# Substitutions at a nanobody–phosphohydrolase interface

The target was a phosphohydrolase from Chloroflexota.

Target sequence: MTTVERMGMSCAPDFEGAKQYAFDRLERELDEKLTYHSIAHTRDDVLPAVERLAHHVGITGERLLLLKTAAVFHDLGFVENTEGHDHESRSARIVREVLPNFGYTTEQINTICRLIMATKVPQQPEDLLESLLVDADLDSLGRSDYFTVSGNLRRELSNFGIVHSDLEWYQWQLEFLSMHDYFSEAARELRDHGKQHNINIVSKILAQLSST

Starting nanobody, numbered sequentially: QVQLQESGGGLVQAGGSLRLSCAASGGDFKFMAMGWFRQAPGKEREFVAASYRVTEATYYADSVRGRFTISRDNAKNTVYLEMNSLKPEDTAVYYCAATNSRFGGYPYEEGYLFWGQGTQVTVSS

In silico complex, binder last:
């Protein structure tokens, strides 16, 4: 690489600036009723999970940059309204509007939007990066804090008028956990056992509720 | 993509019976929870019945409990709604719906990802 080419590389995307922009918006603009789709979901759950999964499979450099940027922005559409349907499209639109200001190229932005759109249910990731982001978005299903995180979702739904009895809630949780599969080998290695443990716990809760 | 096709609607006298079918294709039906919704003219779409795969739980709107039965045949990728003791108030377009969304679970249509085109049921006095 020539000196000019290296200087062009030194003008690479400002990930830390983009991240700070997204976190500032999530902190200031999210509806307080969003107890699951909060800044904590992005900052403390999905972004660390993406980093952990990428490390597990040896993804570095630009691919890691794009994956982390997608994680940071993937739920930003919730700042515009609280509707869960199509929030991924709103996030992608924000990405296209904002990331040029942080030095991302059109091709990089197209990739980030593709990754964000892969998180839309039903999940149909088509390559490794999509699989890692999709798996990171649901990393909590296989973790020991599953019940705290799913409890945040239950409260969020209730805040918007979707209220379940304990029996209804845990029956749906068992359905969802059992229908879900992690796509990447990394996520399966890291999380399948924890997910099975959570399934077993939910099954026991349901048995107790049904035997009243 | 999952595609849903309803059939079995029609005109029936009050007190009569109909059986609706919903055939699913283009996806992995065995990983879907299934539901029926209906929309009468000038009204919002409302929940009718749901069938969970894993727990085998079934759910019904109060207005149809005891009269309607949801069932599924996983080998045929088909869900059914057996409607008995039909009333004029049951007149509506009936929609089949499917989901594996984390927002799913009866009775909320917001949790259902895939929808059929609907089949008309008309119950005359």
């Amino acid at each position: 690489m020539t000196t000019v080419e290296r200087m062009g590389m030194s003008c690479a995307p400002d990930f830390e600036g983009a991240k700070q922009y997204a976190f500032d918006r999530l902190e200031r603009e999210l509806d307080e009723k969003l107890t699951y789709h909060s800044i904590a979901h992005t900052r403390d759950d999905v972004l660390p999970a993406v980093e952990r999964l990428a490390h597990h499979v040896g993804i570095t450099g630009e691919r890691l940059l794009l994956l982390k940027t997608a994680a940071v922005f993937h739920d930003l559409g919730f700042v515009e309204n609280t509707e869960g349907h199509d929030h991924e499209s709103r996030s992608a639109r924000i990405v296209r509007e904002v990331l040029p200001n942080f030095g991302y190229t059109t091709e990089q932005i197209n990739t980030i939007c593709r990754l964000i759109m892969a998180t839309k249910v039903p999940q149909q990731p088509e390559d490794l990066l999509e699989s890692l982001l999709v798996d990171a978005d649901l990393d909590s299903l296989g973790r020991s804090d599953y019940f705290t995180v799913s409890g945040n979702l239950r409260r969020e739904l209730s805040n918007f008028g979707i209220v379940h009895s304990d029996l209804e809630w845990y029956q749906w949780q068992l359905e969802f956990l059992s229908m879900h599969d992690y796509f990447s080998e990394a996520a399966r290695e890291l999380r399948d056992h924890g997910k099975q443990h959570n399934i077993n716990i939910v099954s026991k809760i349901l048995a107790q509720l049904s035997s009243t | 993509q999952v595609q849903l096709q309803e059939s079995g609607g029609g005109l029936v006298q009050a007190g009569g019976s109909l059986r609706l079918s919903c055939a699913a294709s283009g996806g992995d039906f065995k990983f879907m929870a299934m539901g029926w919704f209906r929309q009468a003219p000038g009204k919002e779409r409302e929940f009718v019945a749901a069938s969970y795969r894993v727990t085998e739980a079934t759910y019904y709107a109060d207005s149809v409990r005891g009269r309607f039965t949801i069932s599924r045949d996983n080998a045929k990728n088909t869900v059914y709604l057996e409607m008995n003791s039909l009333k004029p108030e049951d007149t509506a377009v009936y929609y089949c719906a499917a989901t594996n969304s984390r927002f799913g679970g009866y009775p909320y249509e917001e949790g259902y990802l895939f929808w059929g085109q609907g089949t008309q049921v008309t119950v005359s006095s």

All structures, and all verdicts on whether binding rose, fell or held, were computed rather than measured.

## 1. Met32Phe and Gly104Arg

The binder's Met32, in CDR1, grazed target Met179, while Gly104, in CDR3, made a backbone hydrogen bond to target Trp172. With both substitutions, the binder was expected to bind less tightly than the starting design, which remained the incumbent.

Phe32 lay against target Trp172, Phe176 and Met179. Arg104 met target Ile162 but lacked the bond to Trp172. The added nonpolar contact apparently did not offset the other changes, though neither substitution could be blamed alone.

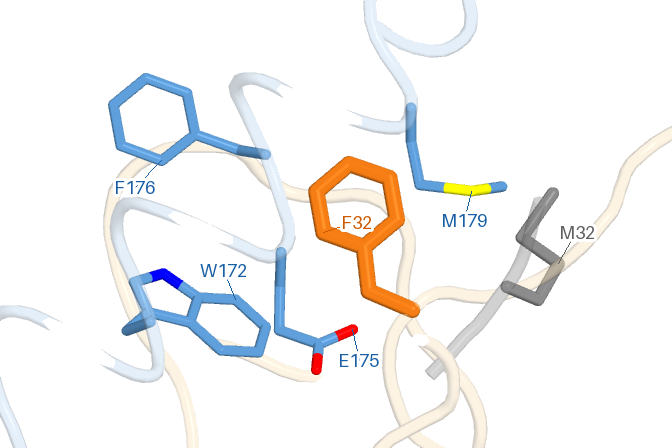
Met32Phe, with the old side chain gray, the new one orange, and target Trp172, Glu175, Phe176 and Met179 blue. The close-ups each come from a single predicted structure, whose polar contacts are dashed; some don't hold up in repeat predictions, and the text doesn't count them.

## 2. Tyr59Leu and Asn100Gly

Tyr59 in CDR2 hydrogen-bonded to target Gln171, and Asn100 in CDR3 rested on target Met179. This mutant's predicted binding was far weaker than the incumbent's.

No reliable complex emerged. Leucine lacks tyrosine's hydroxyl and glycine can loosen a loop, so either might have contributed.

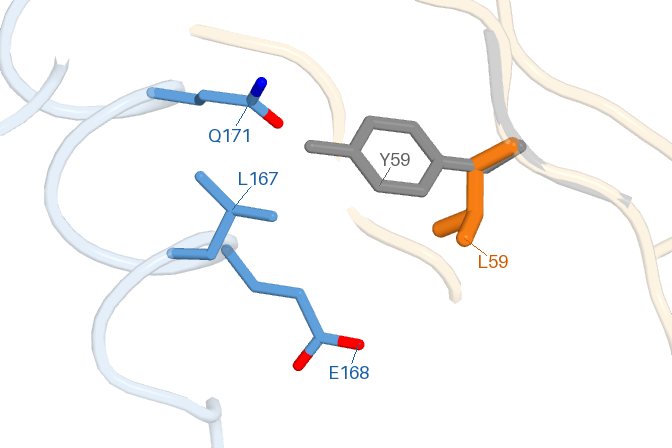
Tyr59Leu, overlaid on the incumbent's pose, near target Leu167, Glu168 and Gln171.

## 3. Thr55Glu and Asn100Asp

Thr55 in CDR2 touched target Gln171 and Leu174 and bonded to Glu175 through both backbone and side chain. Binder Asn100 touched target Met179. The computed verdict for the pair was a large loss.

The binder could not be placed with confidence. Both substitutions added negative charge, and replacing a hydroxyl with a carboxylate beside target Glu175 plausibly turned attraction into repulsion.

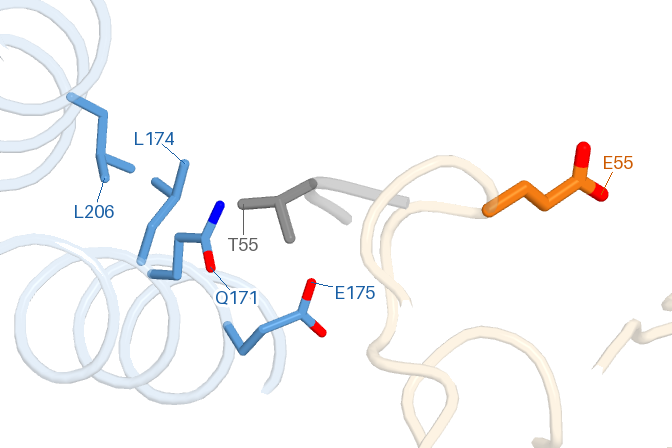
Thr55Glu, overlaid on the incumbent's pose, near target Gln171, Leu174 and Glu175.

## 4. Val54Trp and Phe114Trp

Val54 in CDR2 sat against Leu174, Glu175 and Ser178 of a target helix, and Phe114 in CDR3 against target Pro122. Relative to the incumbent, modelled binding deteriorated sharply.

The new contacts were uncertain. Tryptophan may have been too bulky at either site, particularly in place of the compact valine.

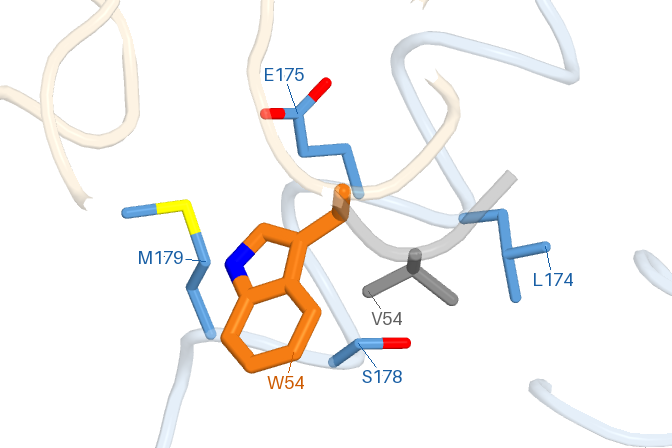
Val54Trp beside target Leu174, Glu175, Ser178 and Met179.

## 5. Val54Ser and Arg102Tyr

Binder Val54 leaned on the target helix. Arg102 in CDR3 reached target Leu138, Leu153 and Phe176, hydrogen-bonding to Tyr36 and, through its backbone, to Trp172. With these substitutions, the binder was expected to bind far less tightly.

No dependable arrangement was found. Serine may have sacrificed valine's nonpolar packing, but its effect could not be separated from the tyrosine's.

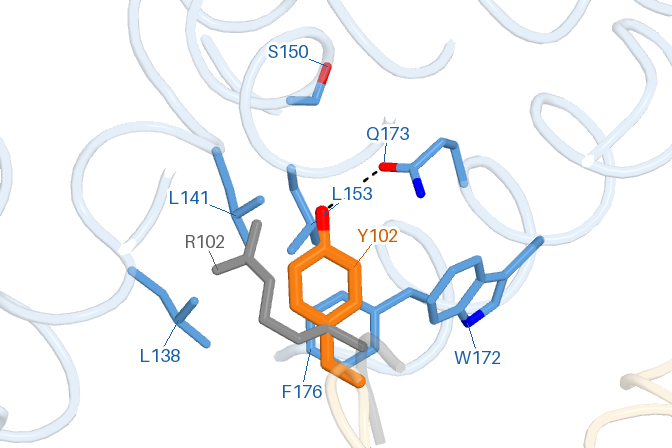
Arg102Tyr among target Leu138, Leu141, Leu153, Gln173 and Phe176.

## 6. Arg102His

Binder Arg102, bonded to target Tyr36 and flanked by nonpolar side chains, was now changed alone. Predicted binding was far weaker than the incumbent's.

The mutant had no trustworthy bound structure. Histidine was probably too short to fill the space along which arginine extended.

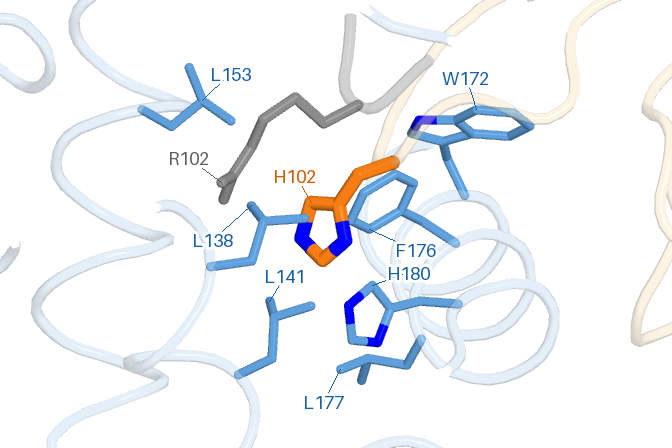
Arg102His, overlaid on the incumbent's pose, near target Leu138, Leu153, Trp172 and Phe176.

## 7. Tyr59Leu

Binder Tyr59, the partner of target Gln171, was replaced with Asn100 left intact. The computed call was a large loss.

Placement was again uncertain. This substitution therefore sufficed to explain mutant 2, perhaps because leucine offered neither the ring's reach nor its hydroxyl.

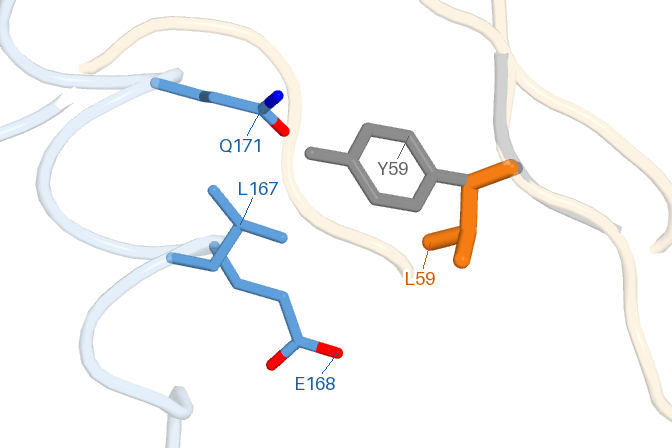
Tyr59Leu, overlaid on the incumbent's pose, beside target Leu167, Glu168 and Gln171.

## 8. Ser101Thr and Leu113Ser

In CDR3, the Ser101 backbone bonded to target Trp172, and Leu113 touched target Val121. Against the incumbent, predicted binding deteriorated greatly.

No contacts could be assigned reliably. Threonine's branch might have crowded the loop, or serine might have fallen short of target Val121.

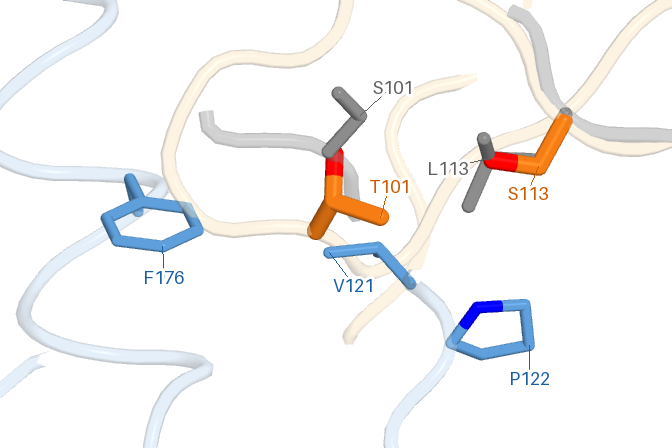
Ser101Thr and Leu113Ser, overlaid on the incumbent's pose, with target Val121, Pro122 and Phe176.

## 9. Phe31Leu and Tyr52Arg

Phe31 in CDR1 only brushed target Met179, whereas Tyr52 in CDR2 lay across target Gln171, Trp172 and Glu175. With both rings replaced, the binder was expected to bind much less tightly.

No convincing complex resulted. Losing tyrosine's broad face seemed the likelier cause, although Phe31 could have supported its own loop.

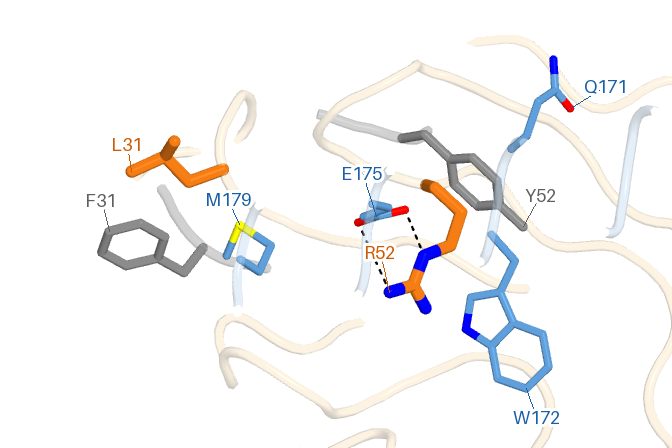
Tyr52Arg and Phe31Leu with target Gln171, Trp172, Glu175 and Met179.

## 10. Met32Ile

Binder Met32, in marginal contact with target Met179, was changed alone. Predicted binding was stronger than the incumbent's, and this mutant took its place.

Ile32 nestled against target Trp172, Glu175, Phe176 and Met179. Binder Arg53 and Val54 also gained contact with that methionine, and Phe29 with target Pro122. A compact, branched hydrocarbon probably suited this largely nonpolar patch well enough to outweigh hydrogen bonds lost at binder Gly104 and Tyr106.

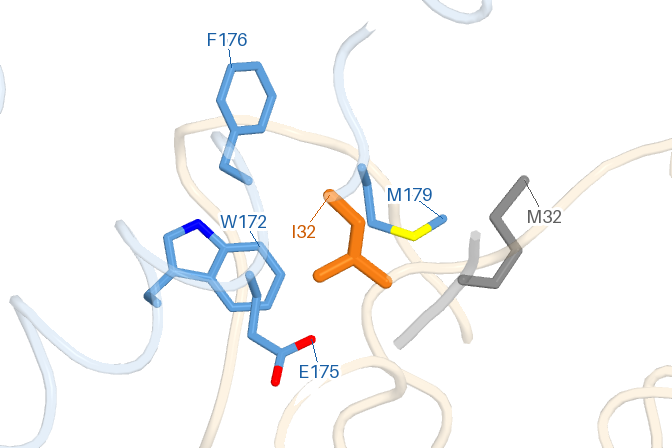
Met32Ile beside target Trp172, Glu175, Phe176 and Met179.

## 11. Ile32Arg and Phe103Lys

The newly adopted Ile32 adjoined target Trp172 and Phe176, and Phe103 in CDR3 touched target His37 and Leu157. The computed verdict was a large loss.

The binding geometry was unresolved. Both substitutions brought charge to largely nonpolar surroundings, where shedding water would probably be costly.

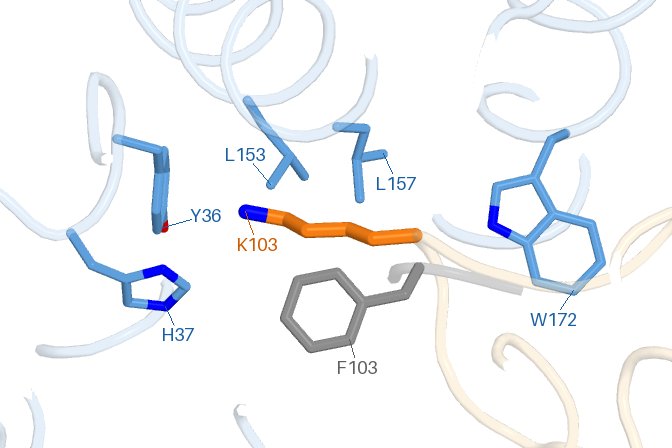
Phe103Lys, overlaid on the incumbent's pose, near target Tyr36, His37, Leu153 and Leu157.

## 12. Ile32Met and Arg53Trp

Binder Ile32 fitted against the target helix, where Arg53 in CDR2 touched target Met179 and bonded through its backbone to Glu175. Relative to the incumbent, modelled binding deteriorated severely.

No credible placement emerged. Restoring methionine undid the earlier gain, and tryptophan's fused rings may have added a steric penalty.

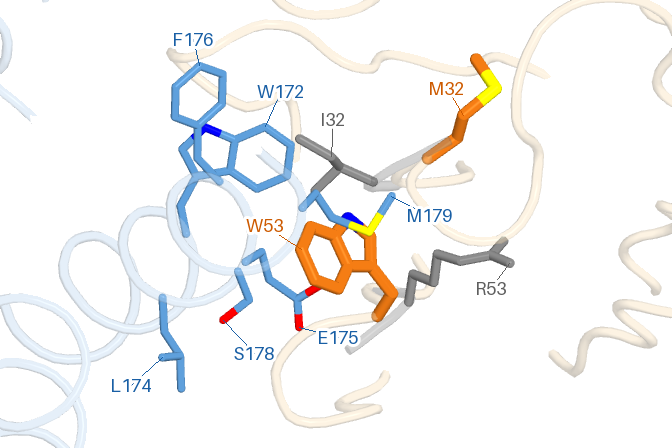
Ile32Met and Arg53Trp, overlaid on the incumbent's pose, with target Trp172, Glu175, Phe176 and Met179.

## 13. Ile32Thr and Arg102Tyr

Binder Ile32 and Arg102 both touched target Phe176, with the arginine also bonded to target Tyr36. With the two substitutions, the binder was expected to bind about as tightly, and the incumbent stayed.

Thr32 retained only target Glu175. Tyr102 settled among target Tyr36, Leu138, Leu141, Leu153 and Phe176 and hydrogen-bonded to Gln173. A long side chain with a polar tip apparently served here without a charge, which cast suspicion on Val54Ser in mutant 5, although the backgrounds differed.

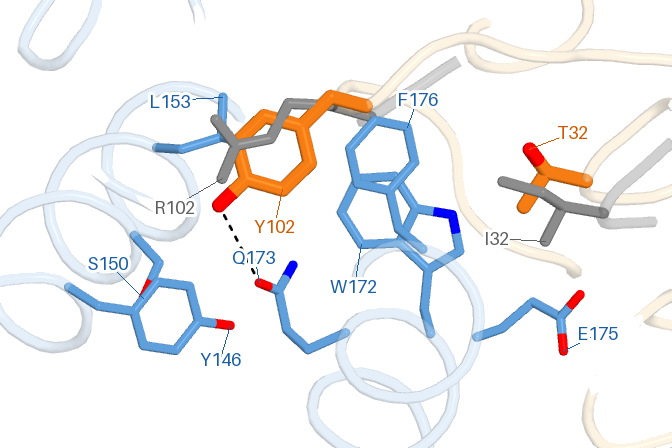
Arg102Tyr and Ile32Thr with target Leu153, Gln173, Glu175 and Phe176.

## 14. Tyr106Glu and Leu113Gln

In CDR3, Tyr106 rested on target Glu168 and Leu113 on target Val121. Predicted binding was stronger than the incumbent's, and both substitutions were carried forward.

Gln113 hydrogen-bonded to the backbone of target Val121, and binder Asn100 gained contact with target Pro122. Glu106 sat near the like charge of target Glu168, which offered no explanation for a gain. The amide's bond to the target loop was the more plausible benefit, but neither substitution was tested alone.

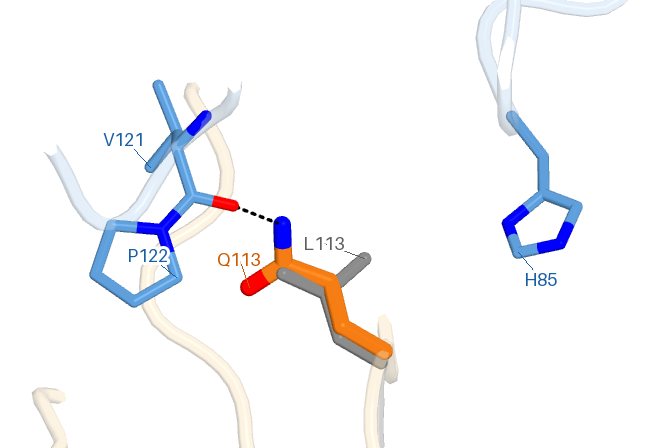
Leu113Gln beside target His85, Val121 and Pro122.

## 15. Arg53Tyr and Phe103Met

Binder Arg53 engaged target Glu175 and Met179, while Phe103 touched target Leu157. The computed call was a gain, making this mutant the incumbent.

Tyr53 preserved arginine's contacts. Met103 kept target Leu157, reached His85 and made a backbone hydrogen bond to His164. The backbone of binder Glu110 also bonded to target His85. Flexible methionine may have let CDR3 settle closer, though tyrosine could have contributed.

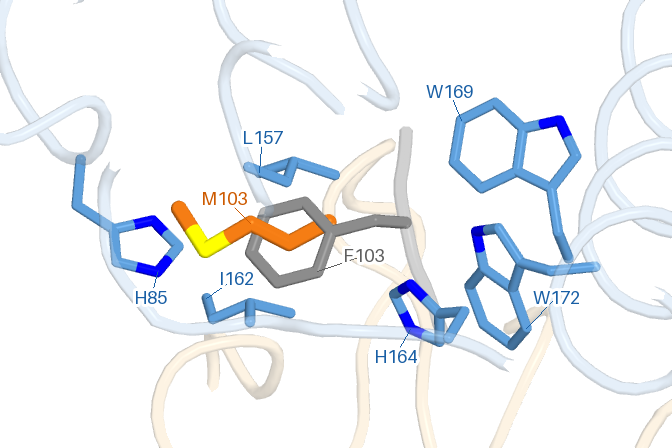
Phe103Met among target His85, Leu157, Ile162 and His164.

## 16. Tyr53Met and Met103Ala

Binder Tyr53 contacted target Glu175 and Met179, and Met103 spanned target His85, Leu157 and His164. Relative to the incumbent, predicted binding deteriorated, and neither substitution was kept.

Met53 held the same contacts, but Ala103 retained only target Leu157, and binder Glu110 lost its bond to target His85. Alanine's short reach was the likelier cause.

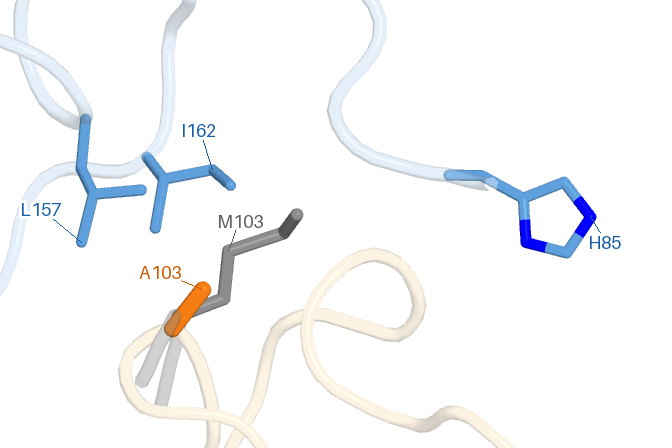
Met103Ala beside target His85, Leu157 and Ile162.

## What the target wanted from a binder

The best design was mutant 15, carrying Met32Ile, Arg53Tyr, Phe103Met, Tyr106Glu and Leu113Gln. Its interface was modelled with confidence, and its predicted binding was far better than the starting design's.

Final sequence: QVQLQESGGGLVQAGGSLRLSCAASGGDFKFIAMGWFRQAPGKEREFVAASYYVTEATYYADSVRGRFTISRDNAKNTVYLEMNSLKPEDTAVYYCAATNSRMGGEPYEEGYQFWGQGTQVTVSS

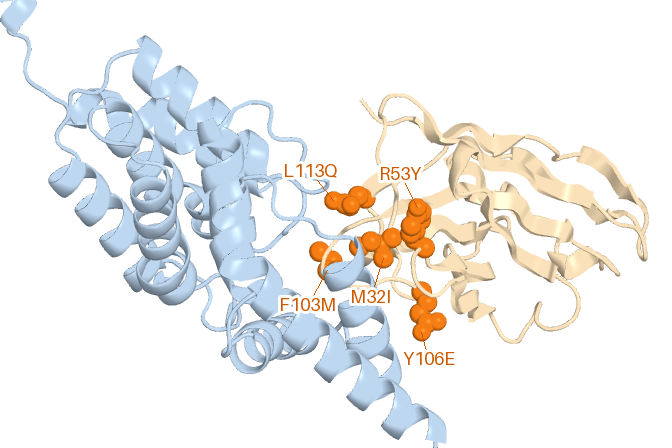
The final complex, with the target pale blue, the binder pale orange and the substituted side chains as orange spheres.

The predictions favored close packing on the target helix from Gln171 to Met179, using compact nonpolar residues at binder positions 32 and 54 and an aromatic face at 52. Target Glu175 was held by the binder's Thr55 hydroxyl and the backbone of residues 53 to 55. Binder Tyr59 was worth retaining, although its original hydrogen bond was absent from the final model.

In CDR3, they favored a long, polar-tipped residue at 102, reaching target Leu138, Leu153 and Phe176. On the evidence of paired substitutions, they also favored a flexible nonpolar chain at 103 and an amide at 113 facing the backbone of target Val121.

They disfavored histidine at binder position 102 and leucine at 59. Less certainly, because the changes came in pairs, they argued against positive charge at 32, 52 or 103, an acid at 55, tryptophan at 53 or 54, and smaller side chains at 54 or 103.